Side-chain preferences of an antibody Fv against a peptidylprolyl isomerase

The site on this peptidylprolyl isomerase posed a mixed chemical problem: an aromatic pocket lay among loops bearing both nonpolar and charged side chains. A binder had to bury hydrophobic surface while accommodating polar groups that are costly to remove from water.

Target sequence: MLVQGVTVDIFEHGDREHYPKKNDIIVIHYDGFLLDPTQPDSKGSKVDSSHDRNEPFRTPICVGKVIKGWDEGIPQLSKGSKARLTITPDYGYGSRGFPPVIPPNASLIFDVELLDIK

Starting Fv: VH: EVQLVQSGAEVKKPGSSVKVSCKASGGIFSDYDYSWVRQAPGQGLEWMGAIDAEDGKTNYAQKFQGRVTITADESTSTAYMELSSLRSEDTAVYYCARKAEDSQALEYWGQGTLVTVSS VL: NFMLTQPHSVSESPGKTVTISCTRSSGDGDKYGVQWYQQRPGSAPTTVIYENNKRPSGVPDRFSGSIDSSSNSASLTISGLKTEDEADYYCQSVDVLTFDLVFGGGTKLTVL

In silico complex, binder last:
Amino acid sequence: MLVQGVTVDIFEHGDREHYPKKNDIIVIHYDGFLLDPTQPDSKGSKVDSSHDRNEPFRTPICVGKVIKGWDEGIPQLSKGSKARLTITPDYGYGSRGFPPVIPPNASLIFDVELLDIK
Amino acid sequence: EVQLVQSGAEVKKPGSSVKVSCKASGGIFSDYDYSWVRQAPGQGLEWMGAIDAEDGKTNYAQKFQGRVTITADESTSTAYMELSSLRSEDTAVYYCARKAEDSQALEYWGQGTLVTVSS
Amino acid sequence: NFMLTQPHSVSESPGKTVTISCTRSSGDGDKYGVQWYQQRPGSAPTTVIYENNKRPSGVPDRFSGSIDSSSNSASLTISGLKTEDEADYYCQSVDVLTFDLVFGGGTKLTVL
Repeated sequence: MLVQGVTVDIFEHGDREHYPKKNDIIVIHYDGFLLDPTQPDSKGSKVDSSHDRNEPFRTPICVGKVIKGWDEGIPQLSKGSKARLTITPDYGYGSRGFPPVIPPNASLIFDVELLDIK
Repeated sequence: EVQLVQSGAEVKKPGSSVKVSCKASGGIFSDYDYSWVRQAPGQGLEWMGAIDAEDGKTNYAQKFQGRVTITADESTSTAYMELSSLRSEDTAVYYCARKAEDSQALEYWGQGTLVTVSS
Repeated sequence: NFMLTQPHSVSESPGKTVTISCTRSSGDGDKYGVQWYQQRPGSAPTTVIYENNKRPSGVPDRFSGSIDSSSNSASLTISGLKTEDEADYYCQSVDVLTFDLVFGGGTKLTVL
């Protein structure tokens, strides 16, 4: 059985009707962390957060504008969903990482709320 | 010795396209990302997009999505930026720059190419 | 998805110290890595600081960078100012999620 590059755990299902498609603009809140098994909830250092900006993030989806874990994970969510994405390095920032924020070979956790699809 | 040498200045009419070249030397061309950054007269630096020369994957700033095309030719070690549907506000110096391997810095810059858009 | 804000201009006398600020509109400044570029008139930019506080080879040690995470800002400090330091200075960072490069608006440094 192949290992998935992103695991999606839905806390609250949305409308179960409207799902993101290629080129849709999603409107989303998120909190992102390095995965660290030594920490509570395996949440290590914070990577980024739309809540710190007090503004939802807007992006085209399924077009390579964001990391692969998002492009493959977010379309599994209906409008209104709250979920956790657990993302492997291959679906994140790989062996290069993203200095100085993301070390090489880092797994990631994103808690997300899909607010709207345009 | 790393050098990025760009094509010469161009004068273009509104509605046309321009394609600027950036020939890289010093190192293995396909190991690097190349960005294009422009600067209108008296203005600041504006990032347009980048290409990973290894796999050809591009990333464009939203402002230029649909008008900019960035390509790379490993056989000539040359990156290209093409901007279509030119307007007078596209008059600028266009720079190519190579990203450092181990940071997010644009470590080496070309000399710049002035593109003037006028009727 | 974020902006970098710099003062439009700063000035100081030769031999003194100047600090140029770069404030990120959101996020955690010490987590995003800030680069600083010097651009003299008619020339391409050159890197003077990368990854917040590192100097490329050949950049004098009177150039330094720092981060203040409480104010979500970075600073370029130039001590022992020389007339050749008169230039435009740009900060730059990268959006971790989209990989877009973001430049500050630039600061004109005048050495009086």

All structures were predicted by computer, and each outcome came from a calculated assessment of the interface, with nothing measured. Residues were numbered sequentially along each chain. Every step compared one edit with the reference, the best design up to that point.

Step 1. Heavy-chain Q104R left predicted binding about the same and was not kept. Both glutamine and arginine at this CDR-H3 position rested against target F98, suggesting that either side chain's methylene groups could supply the contact.

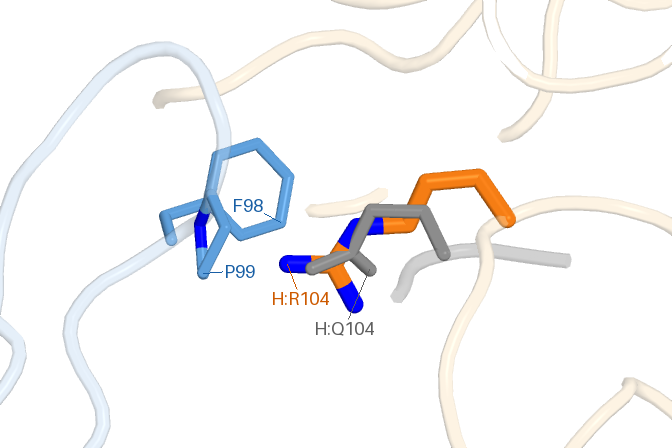
Heavy-chain Q104R beside target F98 and P99, with the old side chain gray, the new one orange and target residues blue. These views use one predicted model apiece and draw its polar contacts as dashes; the description keeps to bonds found in a majority of the models.

Step 2. Light-chain L97M produced a large predicted gain and became the reference. The CDR-L3 leucine had sat among target Y30, F57, W70 and F110; methionine retained these partners and also reached D48. Elsewhere, heavy-chain Q104 gained a hydrogen bond to the target P99 backbone, and light-chain V96 met target V47. The flexible, unbranched side chain probably fitted the aromatic pocket better, letting nearby loops settle.

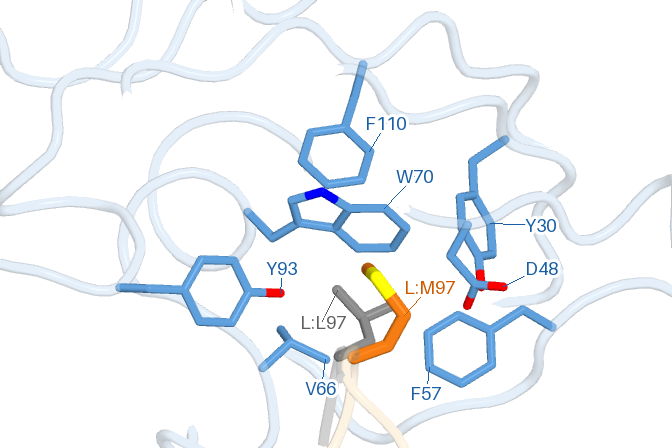
Light-chain L97M among target Y30, D48, F57, W70 and F110.

Step 3. Light-chain V96R underperformed the reference in silico. The CDR-L3 valine had contacted target V47, D48, Y93 and F98. Arginine kept the backbone hydrogen bond to target Y93 and added a bond to the V47 backbone, but packed only against F98 and V101. The added polar contact apparently could not replace valine's compact fit.

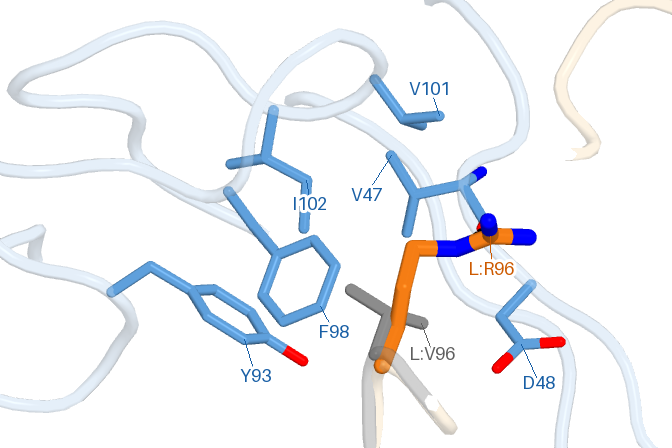
Light-chain V96R with target V47, D48, Y93, F98 and V101.

Step 4. Heavy-chain N59Y made little predicted difference and was set aside. The CDR-H2 asparagine had hydrogen-bonded to target K65, whereas tyrosine found no consistent partner, so that bond seemed dispensable.

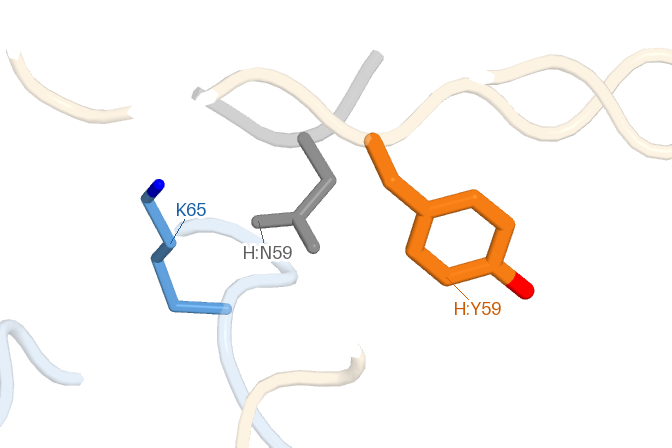
Heavy-chain N59Y near target K65.

Step 5. Light-chain V96T was predicted to bind more weakly. Threonine preserved the backbone bond to target Y93 and contact with F98, but lost packing against V47, D48 and Y93. Because threonine resembles valine in shape, its polar hydroxyl was the likely liability. New contacts from light-chain N1 to target F57 and R58 did not compensate.

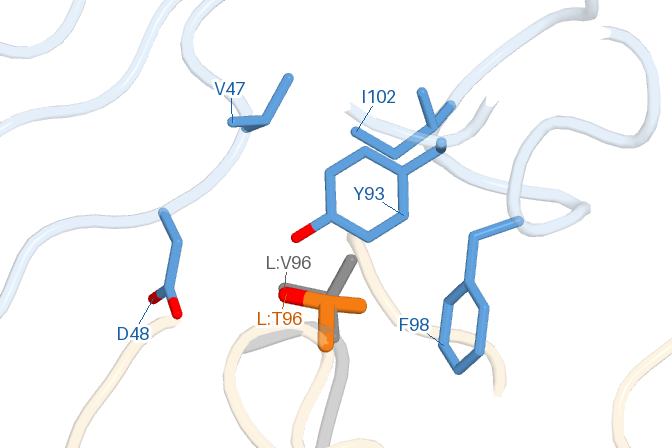
Light-chain V96T with target V47, D48, Y93 and F98.

Step 6. Heavy-chain E101Q was neutral in silico, and the reference stood. Neither residue at this CDR-H3 position engaged the target steadily. Heavy-chain K57 gained a hydrogen bond to the target G64 backbone while light-chain F99 lost contact with target I67, changes that may have offset each other.

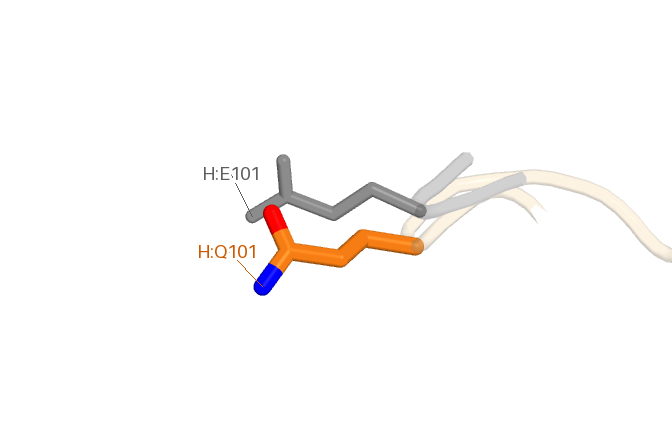
Heavy-chain E101Q, with no target residue close enough to draw.

Step 7. Light-chain F99L brought a predicted loss. The CDR-L3 phenylalanine had spanned target I67, Y93 and F98, but leucine no longer reached I67. Light-chain N1 gained contact with target F57. The shorter, branched side chain may have fitted this surface less well.

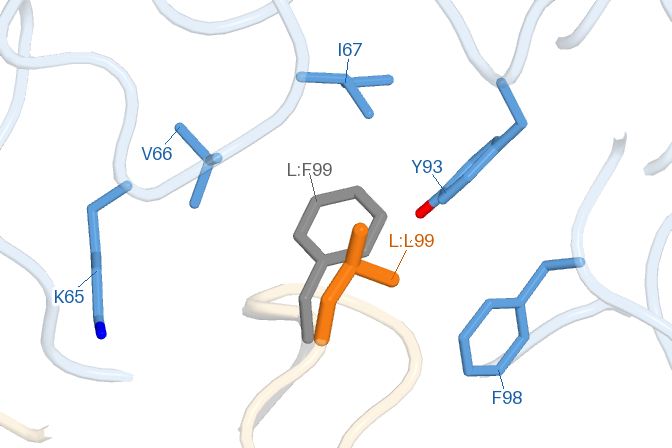
Light-chain F99L beside target I67, Y93 and F98.

Step 8. With light-chain S26H, predicted binding was essentially unchanged, and serine stayed. Both residues lay against target R53 from CDR-L1. Neither the larger side chain nor a new contact between light-chain F99 and target V66 gave an evident advantage.

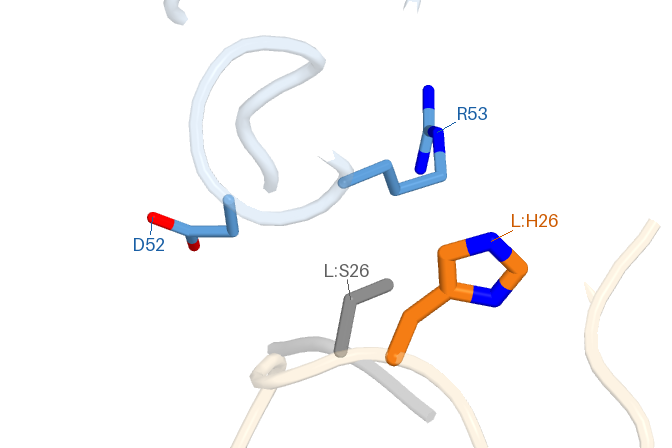
Light-chain S26H near target D52 and R53.

Step 9. Light-chain Y32E roughly matched the reference in silico and was not retained. The CDR-L1 tyrosine had packed against and hydrogen-bonded to target D48, whereas glutamate placed a negative charge beside that aspartate. The contacts did not explain why this was tolerated.

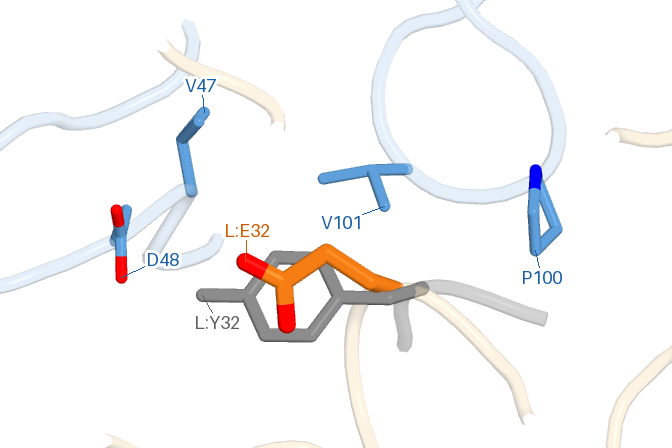
Light-chain Y32E with target V47, D48, P100 and V101.

Step 10. Heavy-chain D33I was predicted to bind more tightly and joined light-chain L97M in the reference. The CDR-H1 aspartate had only grazed target R96, while isoleucine packed against it. Arginine carries a hydrocarbon stem beneath its charged tip, and nonpolar contact was plausibly worth more than an acid that formed no salt bridge.

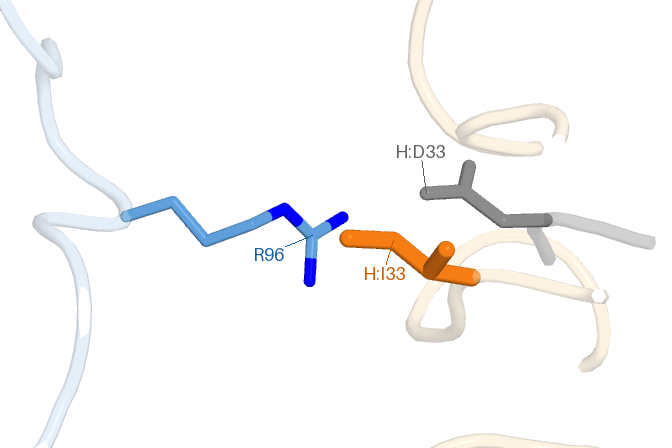
Heavy-chain D33I beside target R96.

Step 11. Light-chain G27E resulted in a predicted loss. Marginal contact between this CDR-L1 glycine and target R53 gave way to equally marginal contact with D52 and N54. Repulsion from target D52, or the loss of glycine's backbone freedom, could have been responsible.

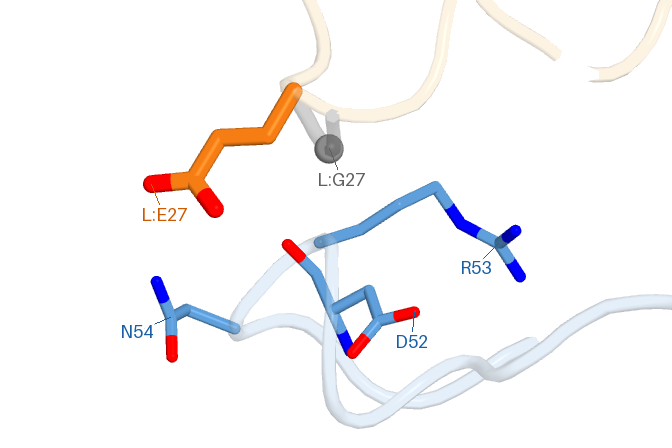
Light-chain G27E near target D52, R53 and N54.

Step 12. Light-chain Y32F underperformed in silico. In the current reference, unlike that of step 9, the tyrosine hydrogen-bonded to the target V47 backbone and lay against F98, P100 and V101. Phenylalanine held no stable contact, suggesting that the hydroxyl helped position the ring in this arrangement.

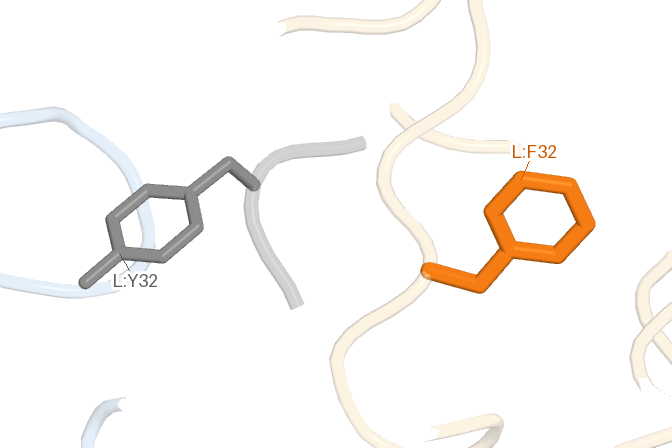
Light-chain Y32F, with the old binder laid onto the new pose and no target residue close enough to draw.

Step 13. Light-chain K31D weakened predicted binding. The CDR-L1 lysine had formed a hydrogen bond to the target K46 backbone; aspartate merely brushed target P100 and V101. A short acid presumably lacked both the reach and the hydrogen-bond donor of lysine.

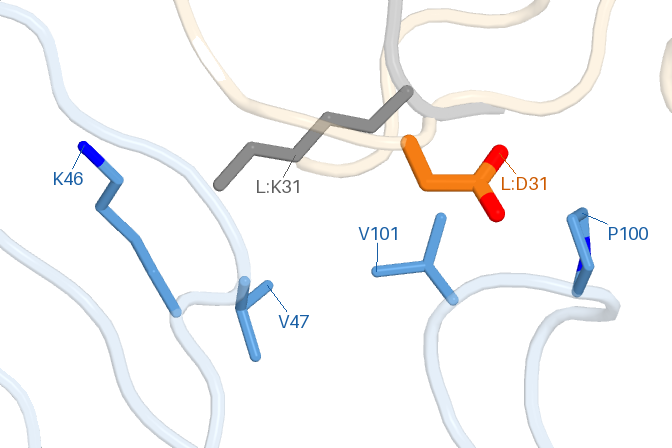
Light-chain K31D with target K46, V47, P100 and V101.

Step 14. Light-chain Y32M also gave a predicted loss. Methionine surrendered tyrosine's bond to target V47 and its packing, leaving only a glancing contact with P100. Light-chain E51 lost its own contact with that proline. Hydrophobic character alone thus appeared insufficient here.

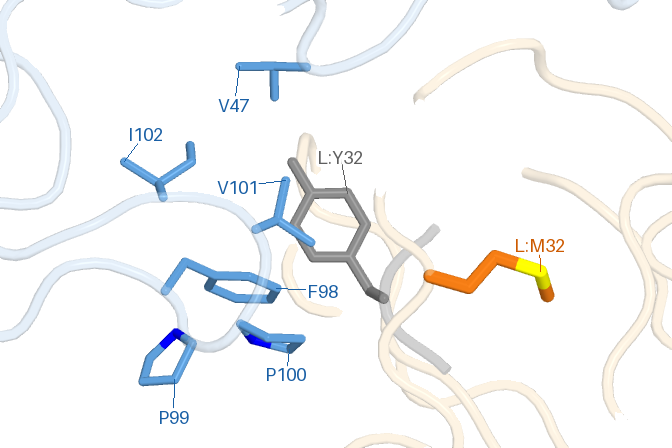
Light-chain Y32M with target V47, F98, P100 and V101.

Step 15. Light-chain D28R outperformed the reference in silico and was carried forward. The CDR-L1 aspartate had sat close to the similarly charged target D52. Arginine made no persistent target contact, so the gain most likely reflected relief of repulsion.

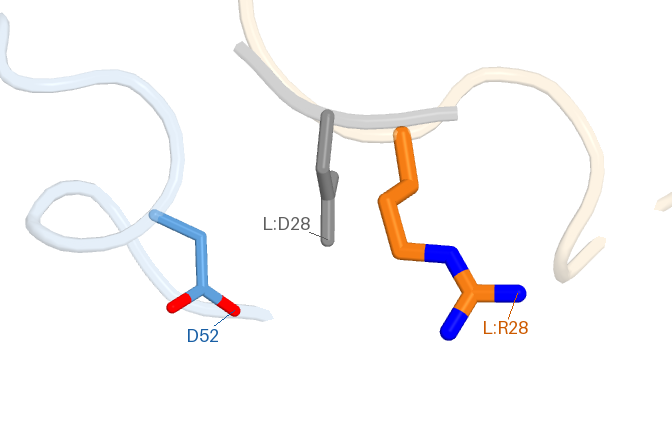
Light-chain D28R near target D52.

Step 16. Light-chain F99K caused no appreciable predicted change, and phenylalanine was kept. Lysine packed against target Y93 and F98, probably through its methylene chain, but missed I67. Leucine had shown the same contacts and fared worse, so losing I67 could not alone explain step 7.

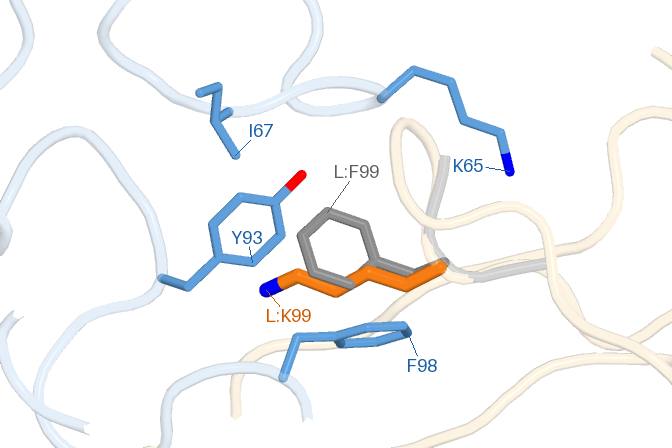
Light-chain F99K beside target K65, I67, Y93 and F98.

Step 17. Heavy-chain Q104Y was predicted to bind more weakly. Tyrosine preserved the contact with target F98 and the hydrogen bond to the P99 backbone. However, target R96 lost its bond to the heavy-chain D31 backbone and its packing with heavy-chain I33 and D52. The rigid ring may have displaced this neighboring part of the interface.

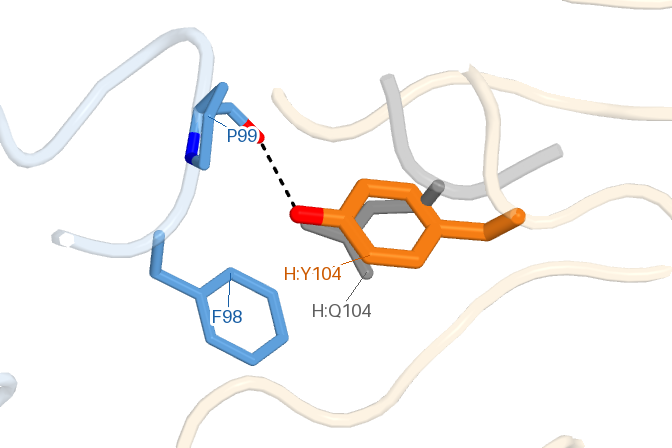
Heavy-chain Q104Y beside target F98 and P99.

The best design combined heavy-chain D33I with light-chain D28R+L97M. It showed a large predicted gain over the start, and its interface was modelled with confidence.

Final Fv: VH: EVQLVQSGAEVKKPGSSVKVSCKASGGIFSDYIYSWVRQAPGQGLEWMGAIDAEDGKTNYAQKFQGRVTITADESTSTAYMELSSLRSEDTAVYYCARKAEDSQALEYWGQGTLVTVSS VL: NFMLTQPHSVSESPGKTVTISCTRSSGRGDKYGVQWYQQRPGSAPTTVIYENNKRPSGVPDRFSGSIDSSSNSASLTISGLKTEDEADYYCQSVDVMTFDLVFGGGTKLTVL

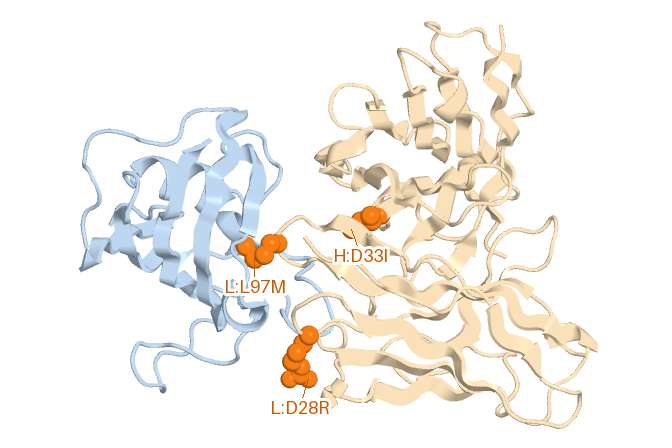
The final complex, with the target pale blue, the binder pale orange and side chains differing from the start as orange spheres.

Overall, the predictions favored a nonpolar core supplied by light-chain CDR-L3: flexible methionine at 97 in the aromatic pocket, compact valine at 96, and phenylalanine at 99, where lysine was tolerated but leucine was not. Around it, they favored light-chain K31 and, in the later arrangement, Y32 as hydrogen-bond partners for the target backbone. On the heavy chain, they favored nonpolar I33 against target R96, which also formed salt bridges with heavy-chain D52 and E54, and glutamine over tyrosine at 104. Light-chain D100 paired with target K65, although none of these salt bridges was tested directly. The features to avoid, by the same predictions, were polar replacements at light-chain 96, acids at light-chain 27, 28 and 31, and purely hydrophobic substitutes for light-chain Y32.